# Designing a nanobody against a Pleosporales thioesterase domain-containing protein

The target is a thioesterase domain-containing protein from Pleosporales, possibly just one domain of it.

Target sequence: MSGSLHGGAVALLFDICTSTAINAVNREGFWDTGHVSRNLNCTYMRPAPEGAKVFVESWVVHLGKRMGLTAGVMKLDSLDGKVCYSCEHGKASVGSSSL

Starting nanobody, numbered sequentially along the chain: QVQLVESGGGLVQAGGSLRLSCAVSGRTSDIFAIGWFRQAPGKEREFVATILWSYNVYLYADSVKGRFTISRDTAKNMVFLQMNSLKIEDTALYYCAVIDNPDGYYPYLPNYYDYWGQGTQVTVSS

A model of the two together, with the target as the first chain:
Amino acid sequence: MSGSLHGGAVALLFDICTSTAINAVNREGFWDTGHVSRNLNCTYMRPAPEGAKVFVESWVVHLGKRMGLTAGVMKLDSLDGKVCYSCEHGKASVGSSSL
Amino acid sequence: QVQLVESGGGLVQAGGSLRLSCAVSGRTSDIFAIGWFRQAPGKEREFVATILWSYNVYLYADSVKGRFTISRDTAKNMVFLQMNSLKIEDTALYYCAVIDNPDGYYPYLPNYYDYWGQGTQVTVSS
């Protein structure tokens, strides 16, 4: 089944990908016992054409003791392509964290 | 039923390249994602890269981004992994895997993949 990348799927993918970015930089006792979303803000700058390749990049902007910010972009055609969608994702650590 | 066959593994020097292939057969009309995982000895399976088939979305692990390229041949239900600038830490058994559930939600985790190949060994030497 083929389909266009619709706005709901964009938001879900950003939620998943930006949350996963925390796991790449966490450590024992720091953001390793779960985290929850505080907000998820997606910007739909330009529509991806039907059938276009879309590449997702995500990263941690900042992690404090309890609160953090992650971000992501979706790019057309390649990892160096034009940004079509972007996201800012506010996160909170569920467990105790120490810096 | 979905069947996966990986090929293209082998022994290569650090800095070299390999291209892995994955042929997917059987009931392929419901494929949501086809991707690659790897497992080094004594470690858990690690996400490498995946294509969300219906969305045409490409996801990469940070450790391989820029070095590995996942691609596909939609007509043949094949997926490829071009691995460039190989490092010793890329040594692993590489698996192709499929999510055939349209409600598959977490392409980074192996337990969300419904079907797996037997794996193809990639060994990078110094």
């Amino acid at each position: 089944m083929s389909g266009s990348l619709h706005g709901g799927a964009v938001a879900l993918l950003f939620d998943i990908c930006t949350s996963t970015a925390i796991n790449a930089v966490n450590r024992e006792g720091f953001w390793d016992t779960g985290h929850v979303s505080r907000n998820l803000n997606c910007t739909y700058m330009r529509p991806a054409p039907e059938g276009a390749k879309v590449f997702v990049e995500s990263w941690v902007v900042h992690l404090g003791k309890r609160m953090g910010l992650t971000a992501g972009v979706m790019k057309l055609d390649s990892l160096d392509g034009k940004v079509c969608y972007s996201c800012e994702h506010g996160k909170a650590s569920v467990g105790s964290s120490s810096l | 039923q979905v069947q996966l066959v990986e090929s293209g593994g082998g022994l290569v020097q650090a800095g070299g390249s390999l291209r892995l292939s994955c042929a997917v057969s059987g009931r392929t009309s419901d494929i949501f994602a086809i991707g690659w995982f790897r497992q080094a000895p004594g470690k858990e399976r690690e996400f490498v890269a995946t294509i969300l088939w219906s969305y045409n979305v490409y996801l990469y692990a940070d450790s391989v981004k820029g070095r590995f390229t996942i691609s596909r041949d939609t007509a043949k239900n094949m997926v490829f992994l071009q691995m460039n600038s190989l490092k010793i830490e890329d040594t692993a058994l590489y698996y192709c895997a499929v999510i055939d559930n349209p409600d598959g939600y977490y392409p980074y985790l192996p337990n969300y993949y419904d079907y797996w190949g037997q794996g193809t060994q990639v060994t990078v030497s110094s």

All structures and effects on binding described here are computational predictions, and none has been measured.

1. The first variant has tryptophan in place of Tyr55, in the binder's CDR2. The predicted effect is positive. The tyrosine lies against the target's Ser4, Leu5 and Ala9, whereas tryptophan gives up Ser4 and reaches Leu13. Target Ala9 and Leu13 sit about a turn apart on a helix, and the larger ring probably covers this nonpolar surface more fully. The variant becomes the reference, the best design so far and the basis for further mutations.

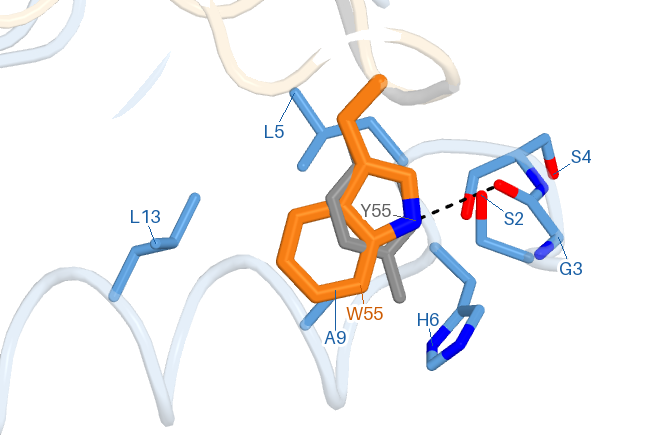
Tryptophan (orange) in place of binder Tyr55 (gray), with target residues in blue, including Ser4, Leu5, Ala9 and Leu13. Here and below, any dashes link polar atoms that lie close in one sampled model; only those that persist from model to model count as bonds in the text.

2. This variant combines aspartate in place of Tyr58 and phenylalanine in place of Leu59, both in CDR2, with methionine in place of Tyr106 in CDR3. The predicted effect is strongly negative, and the binder can no longer be placed reliably. In the reference, binder Tyr58 rests against target Lys53 and Phe55 while its backbone hydrogen-bonds to target Val54 and Val56, as paired β-strands do. Binder Leu59 touches target Val56, and Tyr106 meets Ile16 and hydrogen-bonds to Thr20 on the target helix. Aspartate lacks a ring and is a poor strand former, so it may unsettle the pairing, but any of the mutations could be responsible. The reference stays.

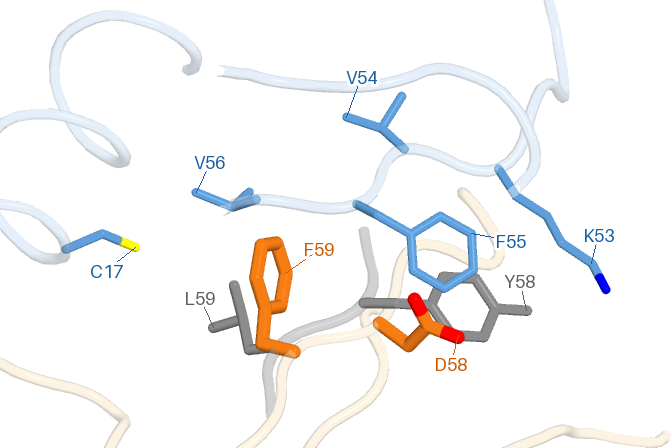
Aspartate in place of Tyr58 and phenylalanine in place of Leu59, laid onto the reference pose beside target Cys17 and Lys53 to Val56.

3. With histidine in place of Phe32, glycine in place of Ser54 and tyrosine in place of Trp55, the predicted effect is negative. Binder position 32, in CDR1, has no lasting contact with either side chain. In CDR2, Ser54 lies against target Ser2, while glycine only grazes Ser2, Gly3 and Ser4. The returning tyrosine loses target Leu13. That loss fits the first variant, although the other mutations may contribute. None is kept.

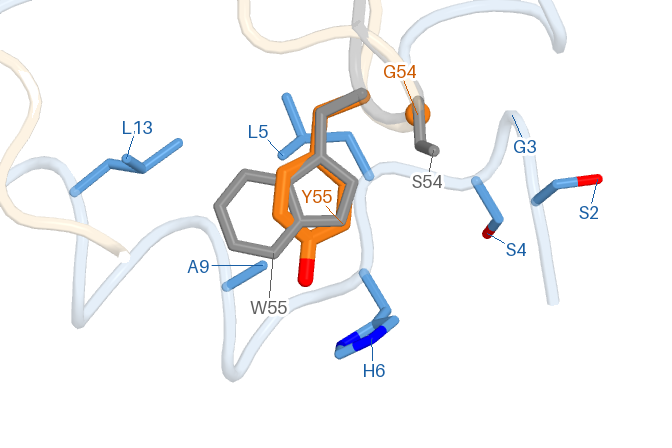
Tyrosine in place of Trp55 and glycine in place of Ser54, near target Ser2 to His6, Ala9 and Leu13.

4. Tyrosine in place of Ser54, on its own, has a neutral predicted effect. The serine touches target Ser2, and the ring extends this to Met1 and Gly3. These residues form the very beginning of the target chain, which may be too mobile for extra contact to count for much. The reference is unchanged.

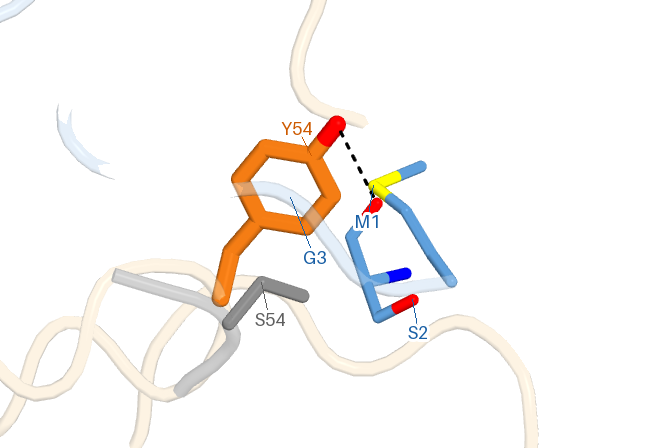
Tyrosine in place of Ser54, beside target Met1, Ser2 and Gly3.

5. Tyrosine in place of Ser54 now comes with serine in place of Asp30 in CDR1 and leucine in place of Tyr105 in CDR3. Together their predicted effect is positive. Binder Ser30 brushes target Met1, where the aspartate had no regular partner. Tyr54 again covers target Met1 to Gly3, now with a backbone hydrogen bond to Gly3. Binder Tyr105 reached only Leu12 of the target helix, but leucine also meets Leu13 and Ile16. Meanwhile, binder Leu52 and Tyr106 ease away from target Leu13 and Ile16, respectively. A branched aliphatic side chain plausibly suits this greasy helix face, and Tyr54 alone was neutral, but no single mutation can be credited. All three enter the new reference.

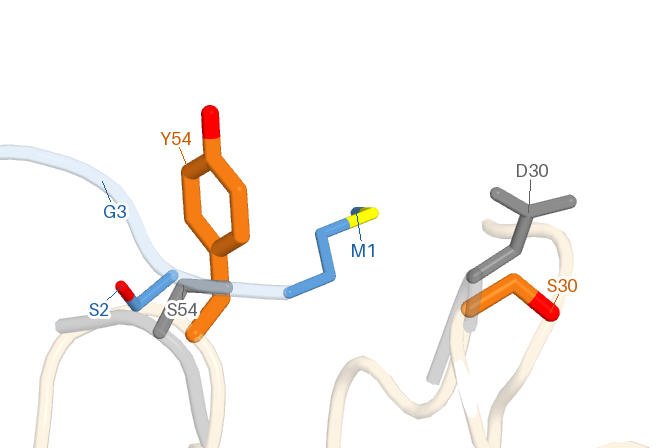
Tyrosine in place of Ser54 and serine in place of Asp30, with target Met1, Ser2 and Gly3.

6. The next variant carries only asparagine in place of Leu52, in CDR2. Its predicted effect is large and negative. The leucine makes just glancing contact with target Leu13, and asparagine makes no consistent contact at all. So small a difference hardly explains the result. Leucine may support the shape of CDR2, or a polar amide may be costly beside the nonpolar helix face. Leu52 is retained.

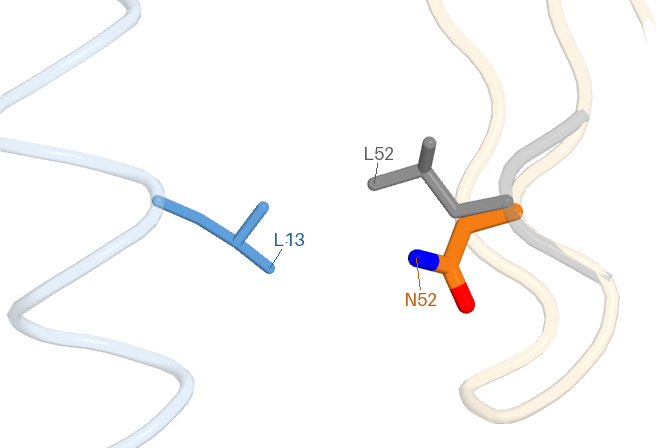
Asparagine in place of Leu52, near target Leu13.

7. Serine in place of Tyr54, tyrosine in place of Trp55 and phenylalanine in place of Tyr108 give a negative predicted effect. Binder Ser54 loses the tyrosine's contacts with target Met1 to Gly3. Tyr55 lacks both the tryptophan's contact with target Leu13 and its hydrogen bond to the backbone of target Ser4. A salt bridge between the binder's framework Lys65 and target Glu57 also disappears. In CDR3, either ring at 108 lies against target Ile16, Cys17 and Thr20. The CDR2 mutations therefore look the likelier cause, and the reference stands.

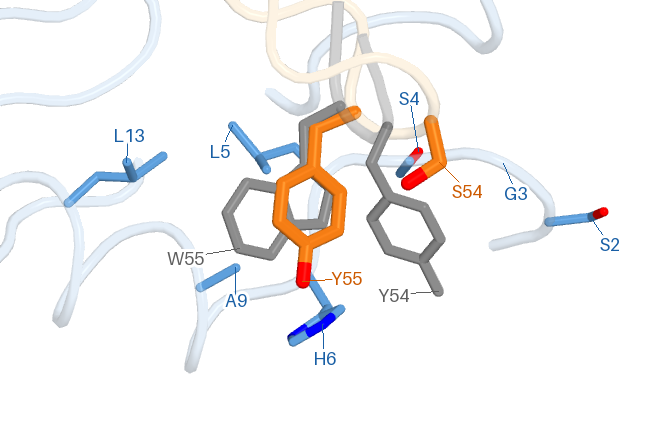
Tyrosine in place of Trp55 and serine in place of Tyr54, with target Ser2 to His6, Ala9 and Leu13.

8. Three mutations fall in CDR3: proline in place of Gly104, phenylalanine in place of Tyr108 and asparagine in place of Asp114. The predicted effect is positive. Binder positions 104 and 114 have no persistent target contact before or after, and Phe108 keeps the tyrosine's partners, target Ile16, Cys17 and Thr20. Elsewhere, binder Leu52 settles back against target Leu13, and Leu105 loses target Leu12. These shifts offer no clear explanation. Proline restricts a backbone that glycine leaves flexible, and asparagine removes a negative charge, so the benefit may be indirect. This variant is now the reference.

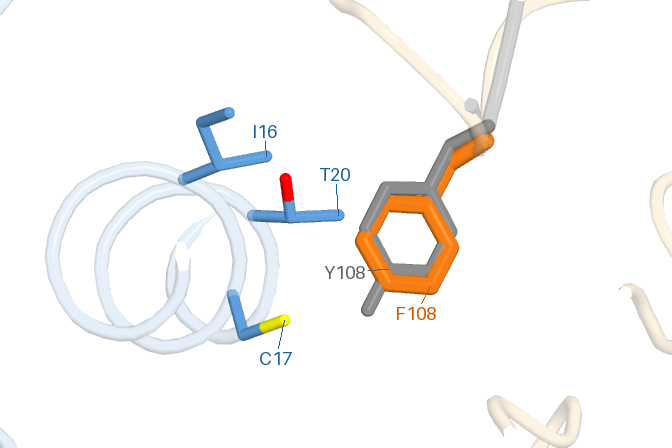
Phenylalanine in place of Tyr108, beside target Ile16, Cys17 and Thr20.

9. For phenylalanine in place of Leu52, serine in place of Asn56 and tyrosine in place of Phe108, the predicted effect is sharply negative. Binder Phe52 still touches target Leu13. Asn56, in CDR2, hydrogen-bonds to the backbone of target Gly51 and Ala52 and lies against Lys53; the shorter serine loses all this, keeping only the backbone pairing with target Val54. Binder Tyr108 retains only target Thr20, Val57 loses target Val54, and Leu59 picks up target Cys17. The pattern suggests a shifted binder, perhaps through loss of the asparagine anchor or crowding by the ring at 52. The variant is dropped.

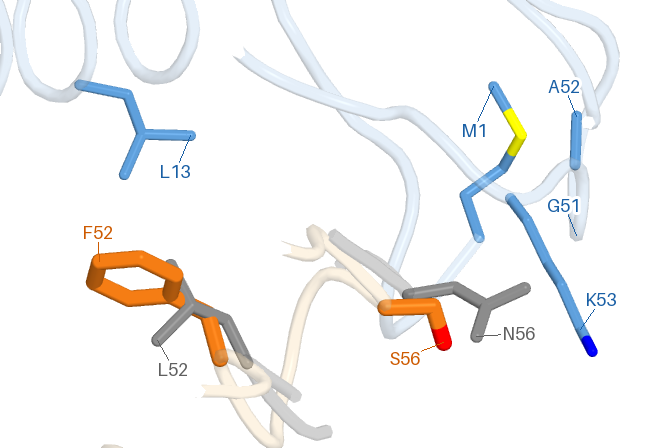
Serine in place of Asn56 and phenylalanine in place of Leu52, with target Leu13, Gly51, Ala52 and Lys53.

10. This variant has tryptophan in place of Tyr54, histidine in place of Tyr58 and tyrosine in place of Phe108. The predicted effect is again strongly negative, with no dependable binding pose. In the reference, these binder positions meet the target's Ser2, its strand and its helix, respectively. Histidine is smaller and more polar than tyrosine and may cover target Lys53 and Phe55 less well, though the other mutations cannot be cleared. The reference is kept.

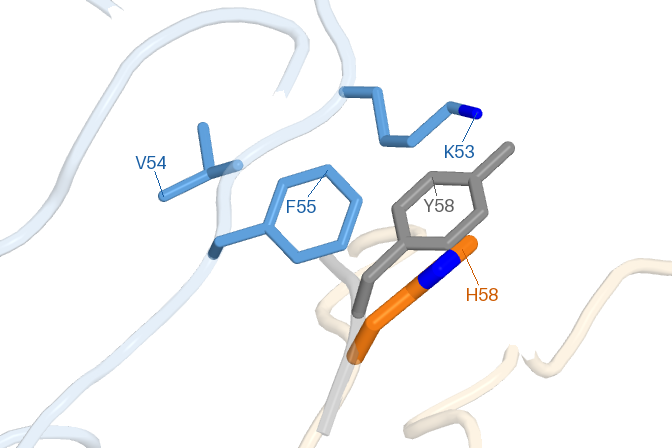
Histidine in place of Tyr58, with target Lys53, Val54 and Phe55.

11. A lone mutation in CDR3, isoleucine in place of Pro107, has a negative predicted effect. The proline rests against target Ile16, but isoleucine finds no steady partner, and binder Val57 also loses target Val54. Both side chains are nonpolar, so proline's contribution probably lies in its compact ring and the backbone shape it imposes. Pro107 stays.

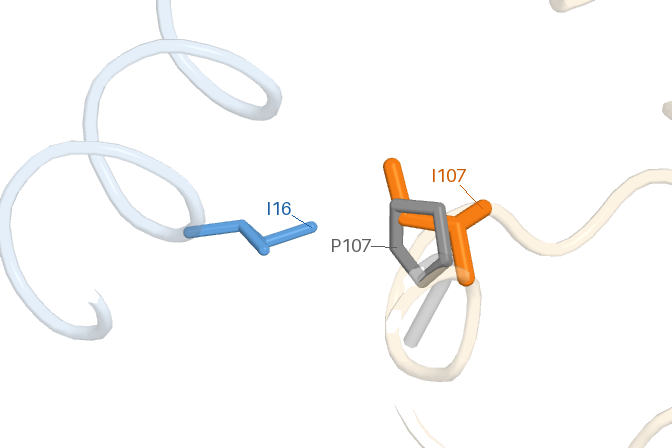
Isoleucine in place of Pro107, near target Ile16.

12. When tyrosine in place of Phe108 is the only mutation, the predicted effect is neutral. Both rings contact target Ile16, Cys17 and Thr20, so the hydroxyl seems to matter little. This suggests that the gain in variant 8 owes more to Pro104, Asn114 or both, and that the losses in variants 9 and 10 arise mainly in CDR2. The reference keeps Phe108.

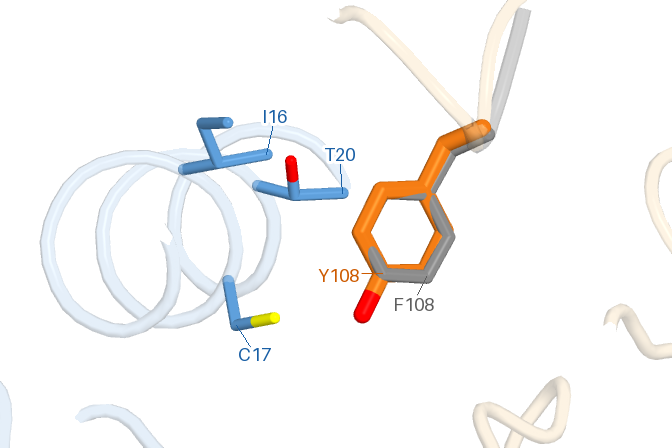
Tyrosine in place of Phe108, beside target Ile16, Cys17 and Thr20.

13. Here tyrosine in place of Trp55 joins isoleucine in place of Asn101 and tyrosine in place of Phe108. The predicted effect comes out negative. Binder Tyr55 trades target Leu13 for Ser4, reversing the change seen in the first variant. Position 101, in CDR3, has no sustained target contact with either residue, and the contacts at 108 are unchanged. Losing tryptophan is the likeliest cause, although an indirect effect of Ile101 is possible. The reference holds.

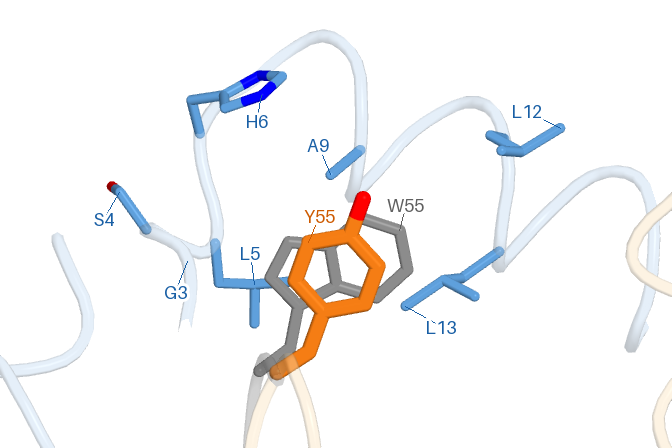
Tyrosine in place of Trp55, with target Ser4, Leu5, Ala9, Leu12 and Leu13.

14. Threonine in place of Tyr54, lysine in place of Tyr58 and isoleucine in place of Leu59 all alter CDR2. Their predicted effect is heavily negative, and the pose becomes too uncertain to read new contacts. In the reference, binder Tyr54 touches target Ser2, while Tyr58 and Leu59 run along the target strand. Lysine would remove the ring beside target Phe55 and bring a positive charge near target Lys53. That is a plausible penalty, but it is not tested separately. Nothing is carried forward.

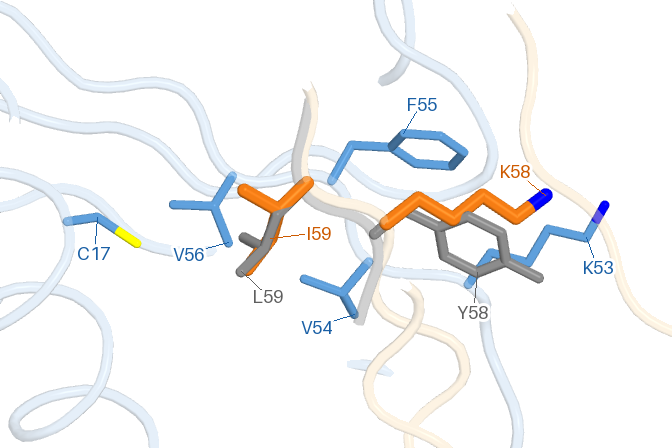
Lysine in place of Tyr58 and isoleucine in place of Leu59, laid onto the reference pose beside target Cys17 and Lys53 to Val56.

15. With valine in place of Asn56, isoleucine in place of Tyr58 and phenylalanine in place of Leu59, the predicted effect is severely negative. No trustworthy pose emerges. Valine has no amide to reproduce the hydrogen bonds from binder Asn56 to target Gly51 and Ala52. Isoleucine lacks the flat ring that meets target Lys53 and Phe55, and phenylalanine adds bulk beside target Val56. Valine and isoleucine both favor β-strands, so strand propensity and hydrophobicity are apparently not enough here. The reference remains.

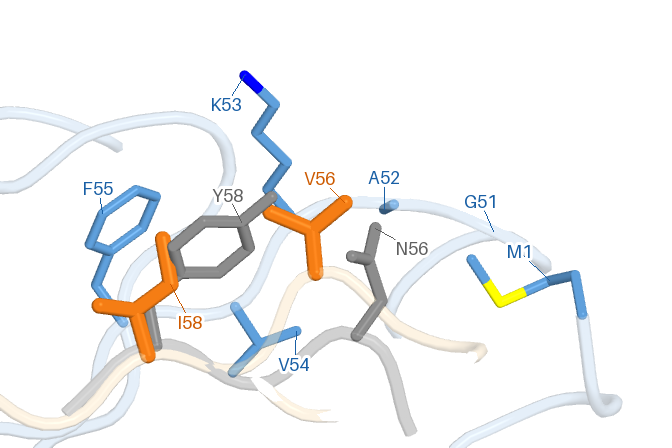
Valine in place of Asn56 and isoleucine in place of Tyr58, laid onto the reference pose near target Gly51 to Phe55.

16. Valine in place of Tyr54 gives a neutral predicted effect. The tyrosine lies against target Ser2, whereas valine only skims Met1 and Gly3. As in variant 4, side-chain size at this binder position seems to make little difference. The reference keeps Tyr54.

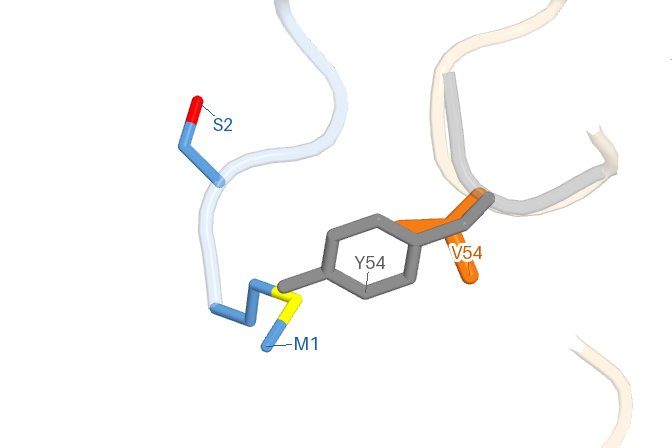
Valine in place of Tyr54, near target Met1 and Ser2.

The best design overall is variant 8, which is predicted to bind far better than the starting nanobody and has a confidently modelled interface. It differs from the start by Ser30, Tyr54, Trp55, Pro104, Leu105, Phe108 and Asn114.

Final sequence: QVQLVESGGGLVQAGGSLRLSCAVSGRTSSIFAIGWFRQAPGKEREFVATILWYWNVYLYADSVKGRFTISRDTAKNMVFLQMNSLKIEDTALYYCAVIDNPDPLYPFLPNYYNYWGQGTQVTVSS

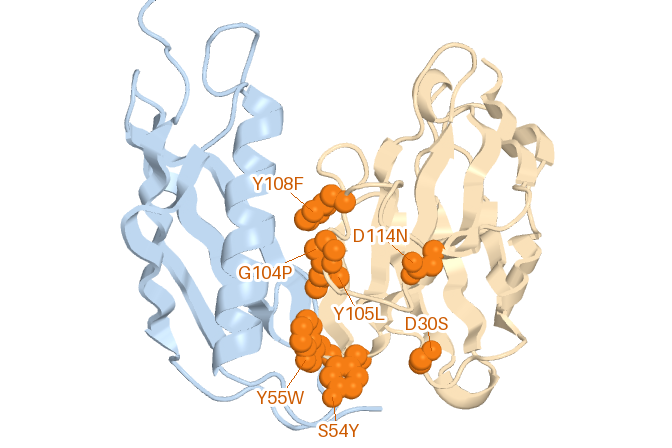
The final complex, with the target pale blue, the binder pale orange and the side chains that differ from the start as orange spheres.

Along the target's strand and the loop leading into it, the predictions favor a CDR2 that pairs backbone to backbone with target Val54 and Val56. Binder Asn56 supplies an amide for the backbone of target Gly51 and Ala52, Tyr58 a ring for target Lys53 and Phe55, and Leu59 an aliphatic partner for target Val56. Every variant that alters binder position 56, 58 or 59 fares far worse, though always with other mutations present. The framework extends this surface, with Tyr60 against target Phe55 and Leu79, and Lys65 paired with target Glu57.

Over the target's helix and nearby Leu5, the predictions favor well-fitted nonpolar side chains. Binder Trp55 spans target Leu5, Ala9 and Leu13, with Leu52 and Val57 also meeting Leu13. Binder Leu105 and Pro107 cover target Ile16, and either phenylalanine or tyrosine at 108 covers target Ile16, Cys17 and Thr20. The clearest things to avoid are asparagine at 52, tyrosine for tryptophan at 55 and isoleucine for proline at 107. Added bulk at binder position 54, facing the start of the target chain, brings little predicted benefit on its own.